# Fitting a minibinder to thymidylate kinase

Hydrophobic side chains gain from being buried, whereas charged ones pay for losing their water, and this site on a thymidylate kinase from the Patescibacteria group set the two kinds side by side. A binder had to cover a patch of isoleucines while accommodating the glutamates around it and an arginine-rich loop nearby.

Target sequence: MKKGLFITFEGGEGAGKSIQVEILASHLHEQGYDVTVTREPGGTRIGEQIRTITHDPENVDLTPVTEAYLMAAARAQHVEQIIFPSLENGKIVVCDRYVYSSIAYQGYGRQLGGEKIQKLNDLAINGAIPDLVFFLDVPVETGQKRRRTAIKVKDRLDLQQKEFYARVHEGYRQLAKKYADLFVVVDGTQSIESVALKVWDVVKSRLDKAAKPDVQGEY

Starting binder, 65 residues: MLLFIIRLADEMAAENPGATMDDLLELFRLRKRIFRENPDPAIARRKIQEGYEQFKRDFEERMRQ

Predicted starting complex, target first:
């Protein structure tokens, strides 16, 4: 199926995902790897249009179930147009959010049920399973302080109640337990450098194993 | 160079408690734009230093408002 490596970053708002995605991608590029940097929802022309609908604060009548379907639709487009082609061309994909964000936000945050949201997304992900998921774990209060809420125009997801964000955070904690062999939990309250070093150590170890010739080990 | 920018972002965050993660991310985007516009490494390095100083002044001025 794939020749590349599929890496995703997860966490609440203010966890530092975008910074760490940028750092990891820059580091990989310096090491000579071909890297696709992307995000969800979005990452494609169609996906960015869907993101506009889900994030427009005037869409007060957008229901939780509709939100979940729109996220899955954006993901389906993104997987087919960006993720799979990149992986089949031997690229490393570094993605800001993936299906685990839908489980955390729609499954737990909107209280639609984590297993329901996972099943809703089965067709969208179409077998595109990350090799590594970095969960940047910060307390809800820390993440809220780190957002640009005072300077940046708040989108629809920025306007939620505290209880919503607490459920999202719990959702990520539950996912990290359920997928312990896939999730790498990183203390996102550490410095940018400390988090970046932890992320790099894990990614480098994975890349070093992949670069080793497997001829002797297989037969 | 990447480690230098990471440490500058941590320094800005420590000195400016009101800075958000999006504010700090713009430092990394500035670096990418400057390298794209200035292929000569010596010129790019100088412009990055100047750009970070300007970014820092603009950010601090915004926080005073």
């Amino acid at each position: 199926m794939k020749k590349g490596l599929f890496i995703t970053f997860e966490g609440g708002e203010g966890a530092g995902k975008s910074i760490q995605v940028e750092i990891l991608a820059s580091h990989l590029h310096e090491q000579g790897y071909d890297v696709t940097v992307t995000r969800e929802p979005g990452g494609t022309r169609i996906g960015e249009q869907i993101r506009t609908i889900t994030h427009d604060p005037e869409n007060v009548d957008l229901t939780p179930v509709t939100e979940a379907y729109l996220m899955a639709a954006a993901r389906a487009q993104h997987v087919e147009q960006i993720i799979f082609p990149s992986l089949e061309n031997g690229k490393i994909v570094v993605c800001d959010r993936y299906v685990y964000s839908s489980i955390a936000y729609q499954g737990y945050g909107r209280q639609l049920g984590g297993e329901k949201i996972q099943k809703l997304n089965d067709l969208a992900i179409n077998g595109a399973i990350p090799d590594l998921v970095f969960f940047l774990d910060v307390p809800v209060e820390t993440g809220q302080k780190r957002r640009r809420t005072a300077i940046k125009v708040k989108d629809r997801l920025d306007l939620q109640q505290k209880e919503f964000y607490a459920r999202v955070h719990e959702g990520y904690r539950q996912l990290a337990k359920k997928y312990a062999d896939l999730f790498v939990v990183v203390d996102g309250t550490q410095s940018i450098e400390s988090v970046a070093l932890k992320v790099w150590d894990v990614v480098k170890s994975r890349l070093d194993k992949a670069a080793k010739p497997d001829v002797q080990g297989e037969y | 160079m990447l480690l230098f920018i990471i440490r500058l972002a941590d320094e800005m965050a420590a000195e400016n408690p009101g800075a958000t993660m999006d504010d700090l991310l713009e430092l990394f985007r500035l670096r990418k734009r400057i390298f794209r516009e200035n292929p000569d490494p010596a010129i790019a390095r100088r412009k990055i230093q100047e750009g970070y100083e300007q970014f820092k002044r603009d950010f601090e001025e915004r926080m005073r408002q």

Every structure and every effect on binding described here came from computation, not experiment.

The binder's helix 1 lay against target I23, I192 and E193, and its helix 2 crossed target I19 and E22. Where those helices joined, binder T20 and M21 met the target loop containing R146. A script chose the edits, and each candidate was built on the running best and compared with it.

## Helix 2 and the side of helix 1

The first candidate was F28E+K32Y. Binder F28 had rested on target I19, E22 and I23, while binder K32 formed a salt bridge with that same E22. Predicted affinity fell sharply, and no reliable pose emerged. Replacing a ring with a carboxylate beside isoleucines and another acid was plausibly costly, although the two edits could not be separated.

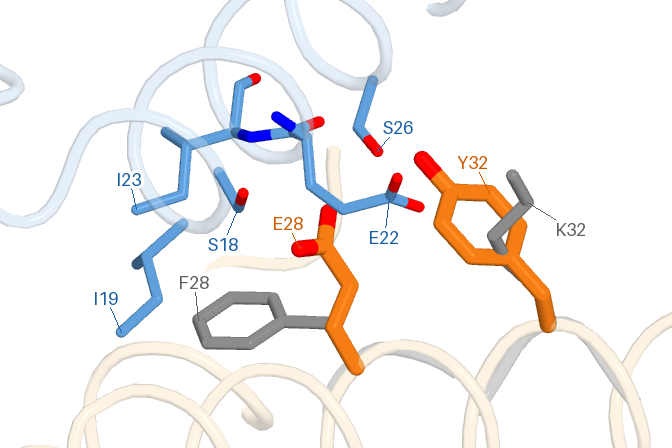
F28E+K32Y laid onto the earlier pose near target I19, E22 and I23, with old side chains gray, new ones orange and target residues blue. Dashes in these pictures mark polar contacts in a single prediction; some don't hold up in repeat predictions, and the text doesn't count them.

L2I+D23R changed binder L2, which touched target S26, H27 and E30, and binder D23, which had no lasting partner. Predicted affinity was lower and the binding position uncertain. Isoleucine branches closer to the backbone than leucine, and arginine reversed a charge near a basic target loop; either might have mattered.

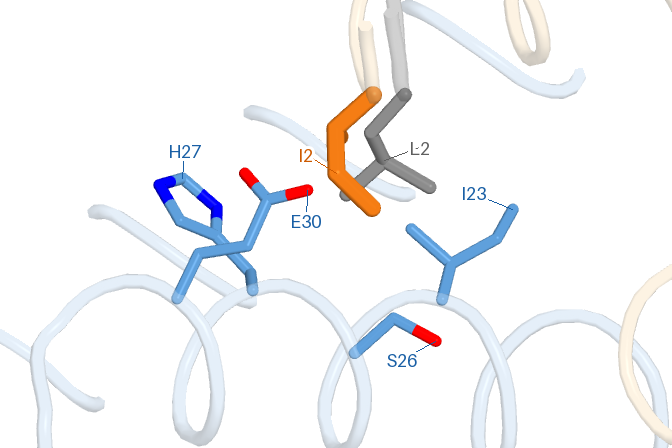
L2I beside target I23, S26, H27 and E30.

A9K+D23H altered binder A9, which only grazed target I192, together with the unpaired D23. The pair was computed to be strongly unfavorable, with no dependable placement. Lysine may have been too long and too charged for a spot beside an isoleucine, but the binder had also lost an acid.

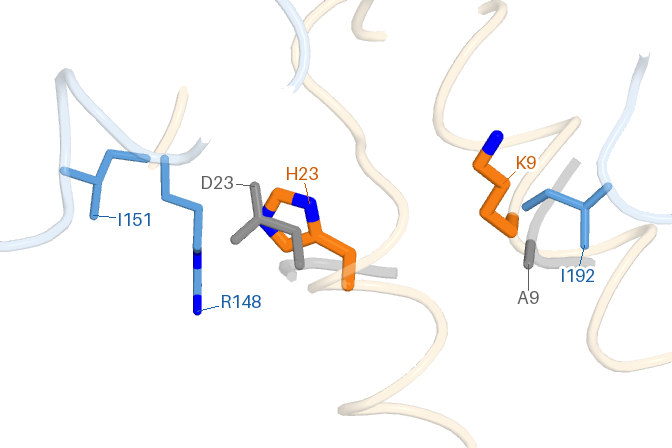
A9K+D23H laid onto the earlier pose near target R148, I151 and I192.

Next came L2A+A9R+D22E. Besides L2's contact with target S26, H27 and E30 and A9's light touch on I192, this involved binder D22, salt-bridged to target K152. Predicted affinity dropped a long way, and the pose was unresolved. Lost leucine surface and a bulky charge at position 9 were both possible causes.

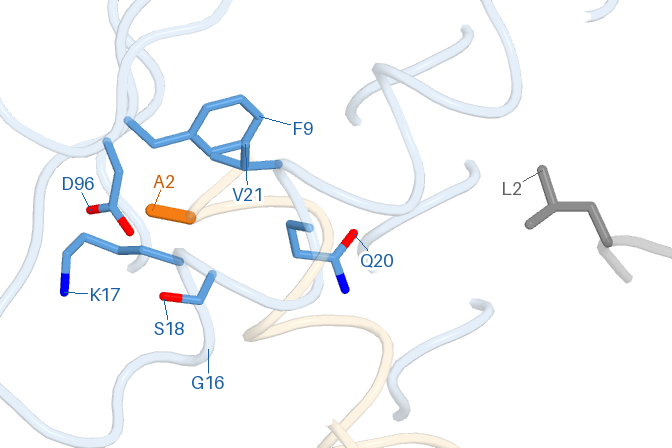
L2A laid onto the earlier pose, with target G16, K17, S18 and V21 among the residues drawn.

## The salt bridges of helix 2

D22Y, on its own, replaced the binder aspartate paired with target K152. Predicted affinity stayed about level, so the starting design remained the running best. The tyrosine hydrogen-bonded to target E13, and binder R29 gained a salt bridge with target E22. Either these contacts made up for the old bridge, or it had contributed little.

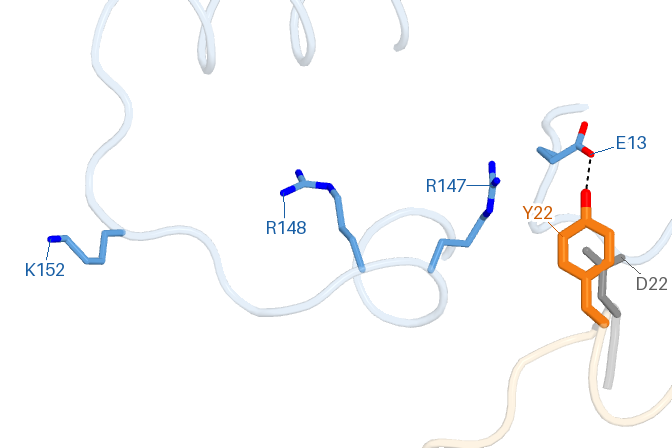
D22Y among target E13, R147, R148 and K152.

K32Q removed the binder lysine that lay against target E22 and paired with its charge. There was essentially no change in predicted affinity, and the edit was not kept. Glutamine hydrogen-bonded to the same glutamate, suggesting that a positive charge was dispensable here. Exposed salt bridges often yield little because water competes for both partners.

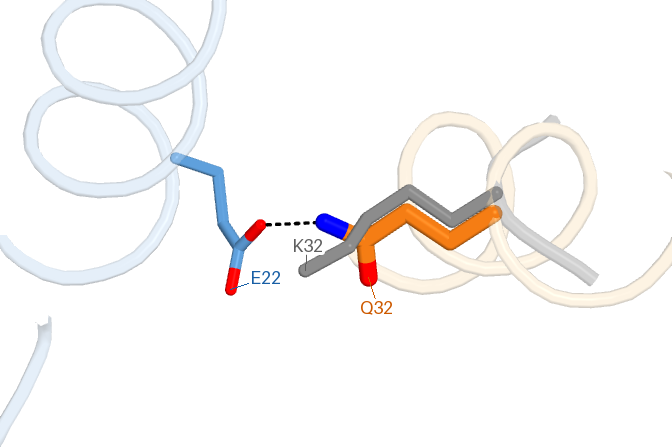
K32Q next to target E22.

## Around the target's isoleucines

I6M+F28Q edited both helices. Binder I6 had sat against target I23, I192 and E193, and binder F28 against I19, E22 and I23. Predicted affinity was much lower, and the binder could not be placed with confidence. Swapping two shaped hydrophobic groups for flexible chains, one of them polar, probably weakened coverage of the isoleucines.

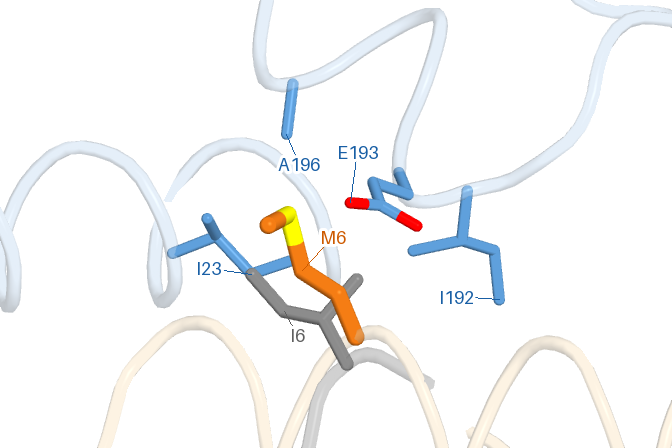
I6M near target I23, I192, E193 and A196.

L3A shortened a binder leucine that leaned on target E193. The edit was computed to be roughly neutral and was not adopted. Alanine no longer reached the target, and binder R7 also lost its packing and salt bridge with E193. These contacts therefore seemed to add little.

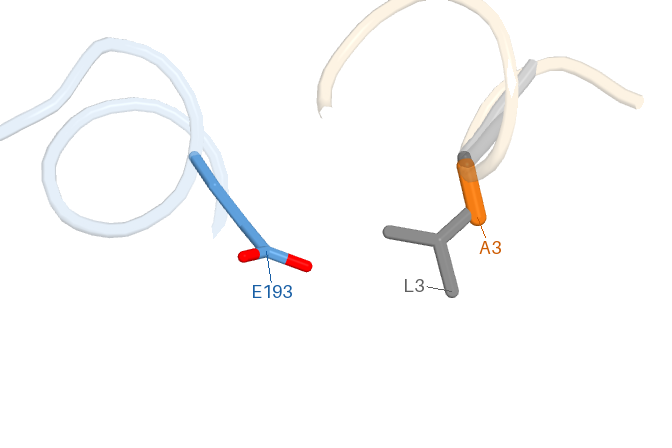
L3A beside target E193.

In D10N+D22P+L24A, binder D10 had touched target S191 and I192 and hydrogen-bonded to the backbone of I192 and E193. Binder D22 had paired with target K152, and binder L24 brushed target I19 and I192. Predicted affinity fell steeply, leaving no trustworthy pose. Altered hydrogen bonding, a proline in helix 2 and a smaller hydrophobic side chain could each have contributed.

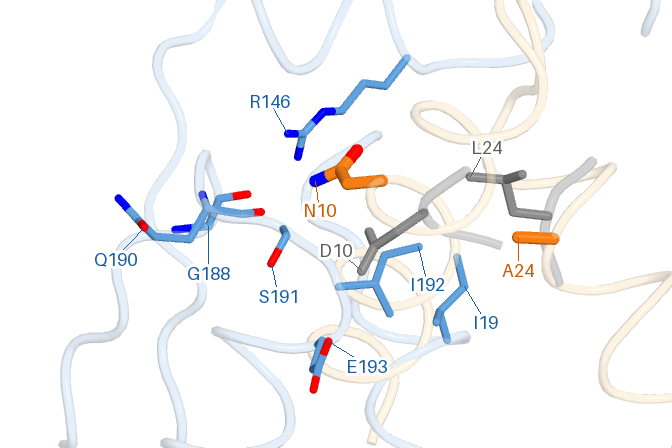
D10N and L24A laid onto the earlier pose near target I19, S191, I192 and E193.

I6Y+R7Y+D22S replaced binder I6, nestled against target I23, I192 and E193, along with binder R7 and D22, salt-bridged to target E193 and K152 respectively. The combination was computed to be highly unfavorable and gave no settled pose. Since each bridge had been lost before without a clear predicted cost, crowding by the tyrosines was a reasonable, unproven explanation.

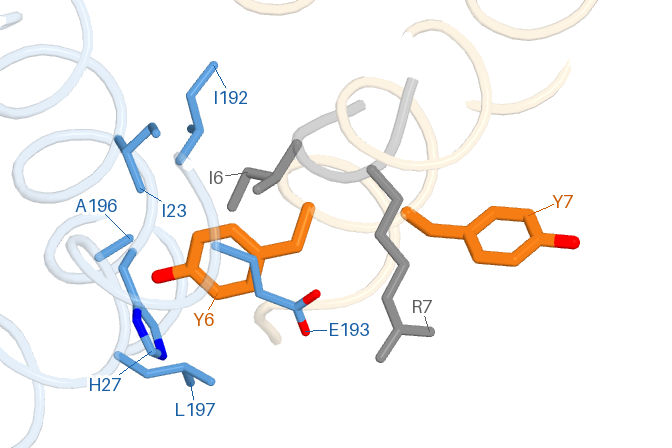
I6Y and R7Y near target I23, H27, I192 and E193.

## The rim and outer surface

D23A trimmed a binder aspartate that had no persistent target contact. Predicted affinity fell, and the pose became uncertain. The contacts did not explain this, but the acid may have been attracted to the target's basic loop or stabilized the start of helix 2. Either idea fitted the earlier arginine and histidine candidates.

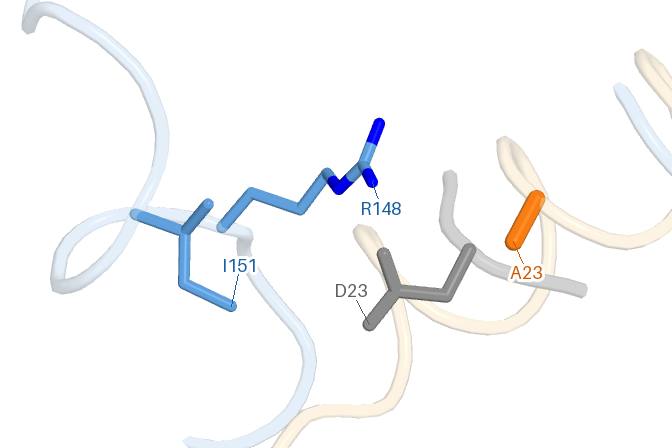
D23A laid onto the earlier pose near target R148 and I151.

F35D exchanged a binder phenylalanine in helix 2, also without a regular target partner, for an acid. Predicted affinity rose, making this the running best. The aspartate did not engage the target either, so any benefit was presumably indirect, perhaps through the binder's own conformation.

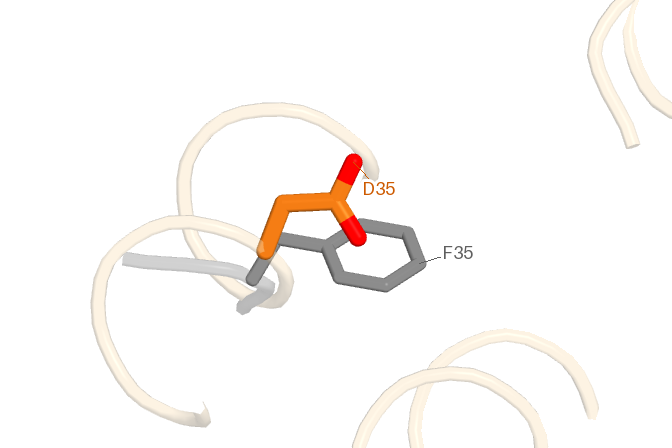
F35D, with no target residue close enough to be drawn.

E11K+N16H+I43T changed the binder's helix 1, the following loop and helix 3, at positions with no sustained target contact. Predicted affinity was much higher, and all three edits were carried forward. The new side chains also stayed clear of the target, while binder R31 traded its salt bridge with target E30 for a hydrogen bond to S26. That shift hardly explained so large a gain, and no single edit could be credited.

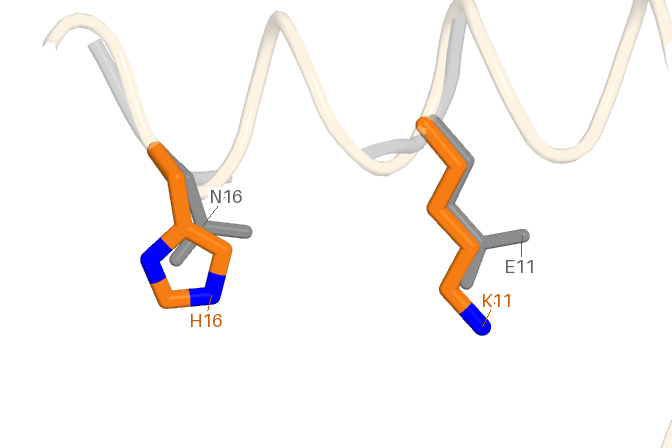
E11K and N16H, with no target residue near enough to appear.

R31L+K32M removed two binder positive charges: R31, now hydrogen-bonded to target S26, and K32, still paired with target E22. The pair was computed to be favorable and joined the running best. Leucine had no lasting target contact, and methionine just skimmed S26. Binder R29 took over the packing and salt bridge with target E22, while binder M21 lost touch with target I19. With R29 serving the glutamate, the two charges may have been unnecessary, consistent with the tolerance of K32Q.

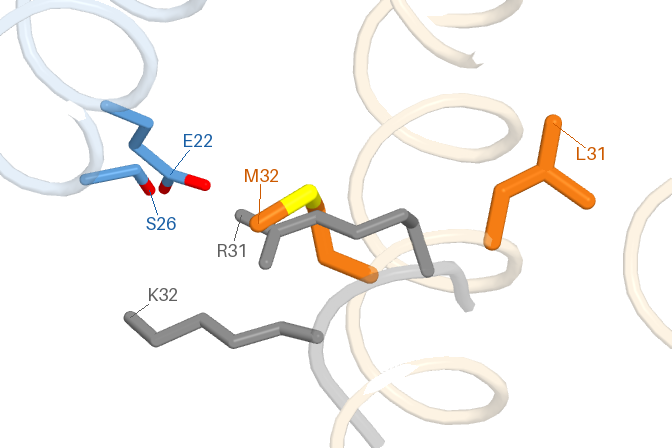
R31L+K32M near target E22 and S26.

## Along the face of helix 1

I6M+A9L+D10P reworked the binder residues around target I192: I6 had packed against it, A9 had grazed it, and D10 had hydrogen-bonded to its backbone and that of E193. Predicted affinity fell heavily. Methionine kept target I23 and E193 but exchanged I192 for L197, leucine reached I19 and I192, and proline touched only S191. Elsewhere, binder M21 moved from target G14 to I192, and binder L3 and T20 lost target E193 and R146, respectively. The new hydrophobic contacts apparently could not offset the lost hydrogen bonds and a proline's likely strain on the helix.

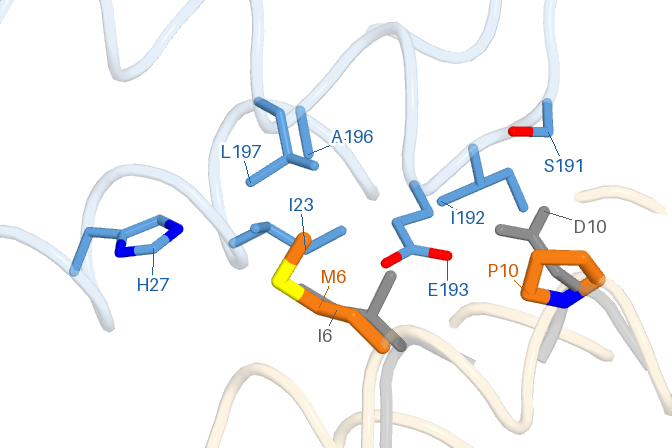
I6M and D10P near target I23, S191, I192, E193 and L197.

D10Y+D23Y replaced two binder acids. D10 had bonded to the backbone of target I192 and E193, and D23 by this stage formed a salt bridge with target R148. Predicted affinity was far lower, with no credible pose. Bulky, neutral rings probably could not stand in for these compact carboxylates, though their separate costs were unknown.

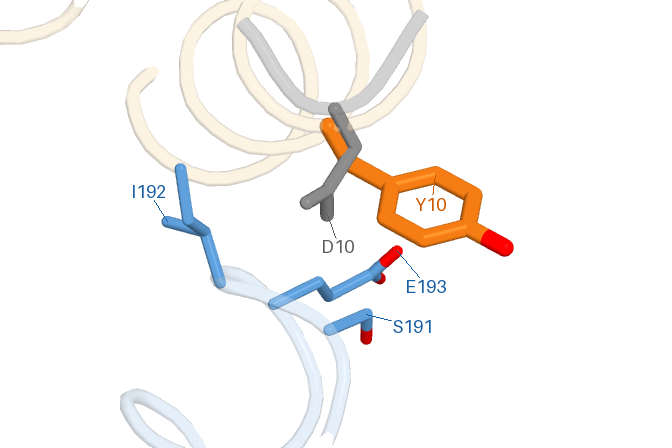
D10Y beside target S191, I192 and E193.

D10N alone changed the binder aspartate that accepted those backbone hydrogen bonds despite lying near the like charge of target E193. Predicted affinity was lower. Asparagine kept the bond to target I192 but not to E193, and binder I6 lost contact with I192. A carboxylate offers two acceptor oxygens to the backbone NH groups exposed at the start of a helix, whereas an amide offers one. That advantage seemed to outweigh the repulsion.

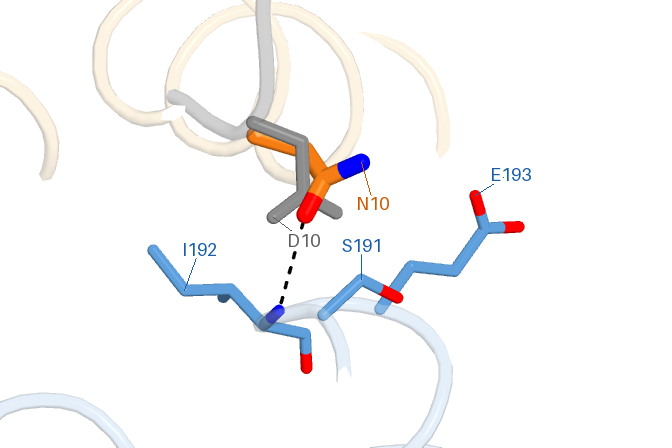
D10N next to target S191, I192 and E193.

L2V shortened the binder leucine lying against target S26, H27 and E30. The edit was computed to be unfavorable. Valine touched the same residues, so the contacts alone did not account for the loss. Leucine's reach and shape may have fitted better, in keeping with the candidates containing isoleucine or alanine here.

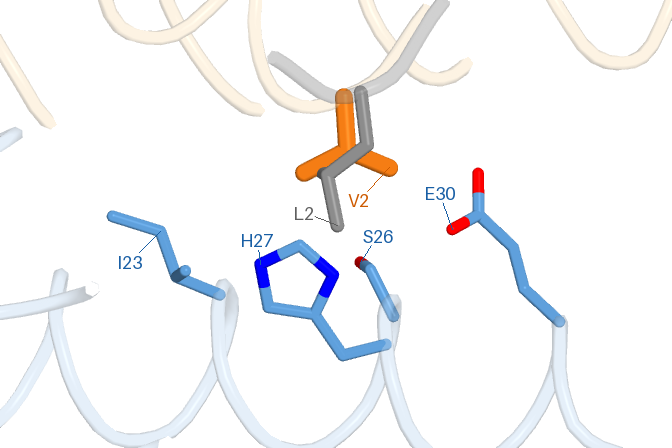
L2V beside target I23, S26, H27 and E30.

## What this target wants

The best design overall carried E11K+N16H+R31L+K32M+F35D+I43T. Its predicted affinity was much higher than that of the start, and its interface was modelled with confidence.

Final binder: MLLFIIRLADKMAAEHPGATMDDLLELFRLLMRIDRENPDPATARRKIQEGYEQFKRDFEERMRQ

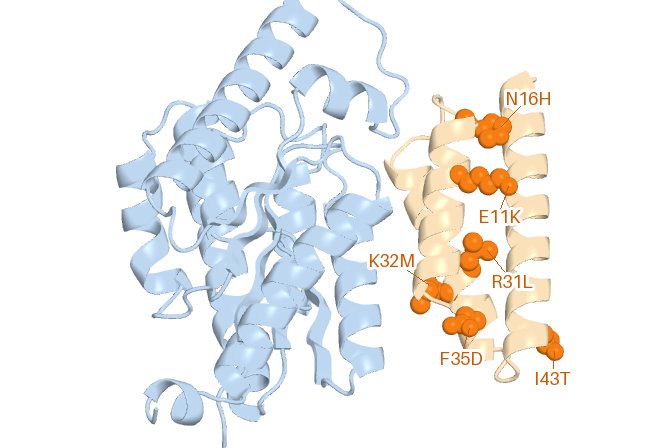
The whole final complex, with the target pale blue, the binder pale orange and side chains that differ from the start as orange spheres.

The predictions favored preserving the central contacts and editing around them. Single edits supported leucine at binder position 2, against target S26, H27 and E30; aspartate at 10, facing the backbone of target I192 and E193; and aspartate at 23, near target R148. Hydrophobic I6 and F28 covered the target's isoleucines and appeared worth keeping, although they were changed only in combinations. Binder T20, M21 and L25 also carried the modelled interface but were never varied.

Binder positions 3, 22 and 32 were more forgiving, and R29 was left as the charged partner of target E22. The gains came from the rim and from positions away from the target, largely for reasons the contacts did not reveal. The predictions argued against shortening binder L2 or removing the acids at 10 and 23. More tentatively, they disfavored large side chains at 9, polar ones at 28, and prolines in the contacting helices.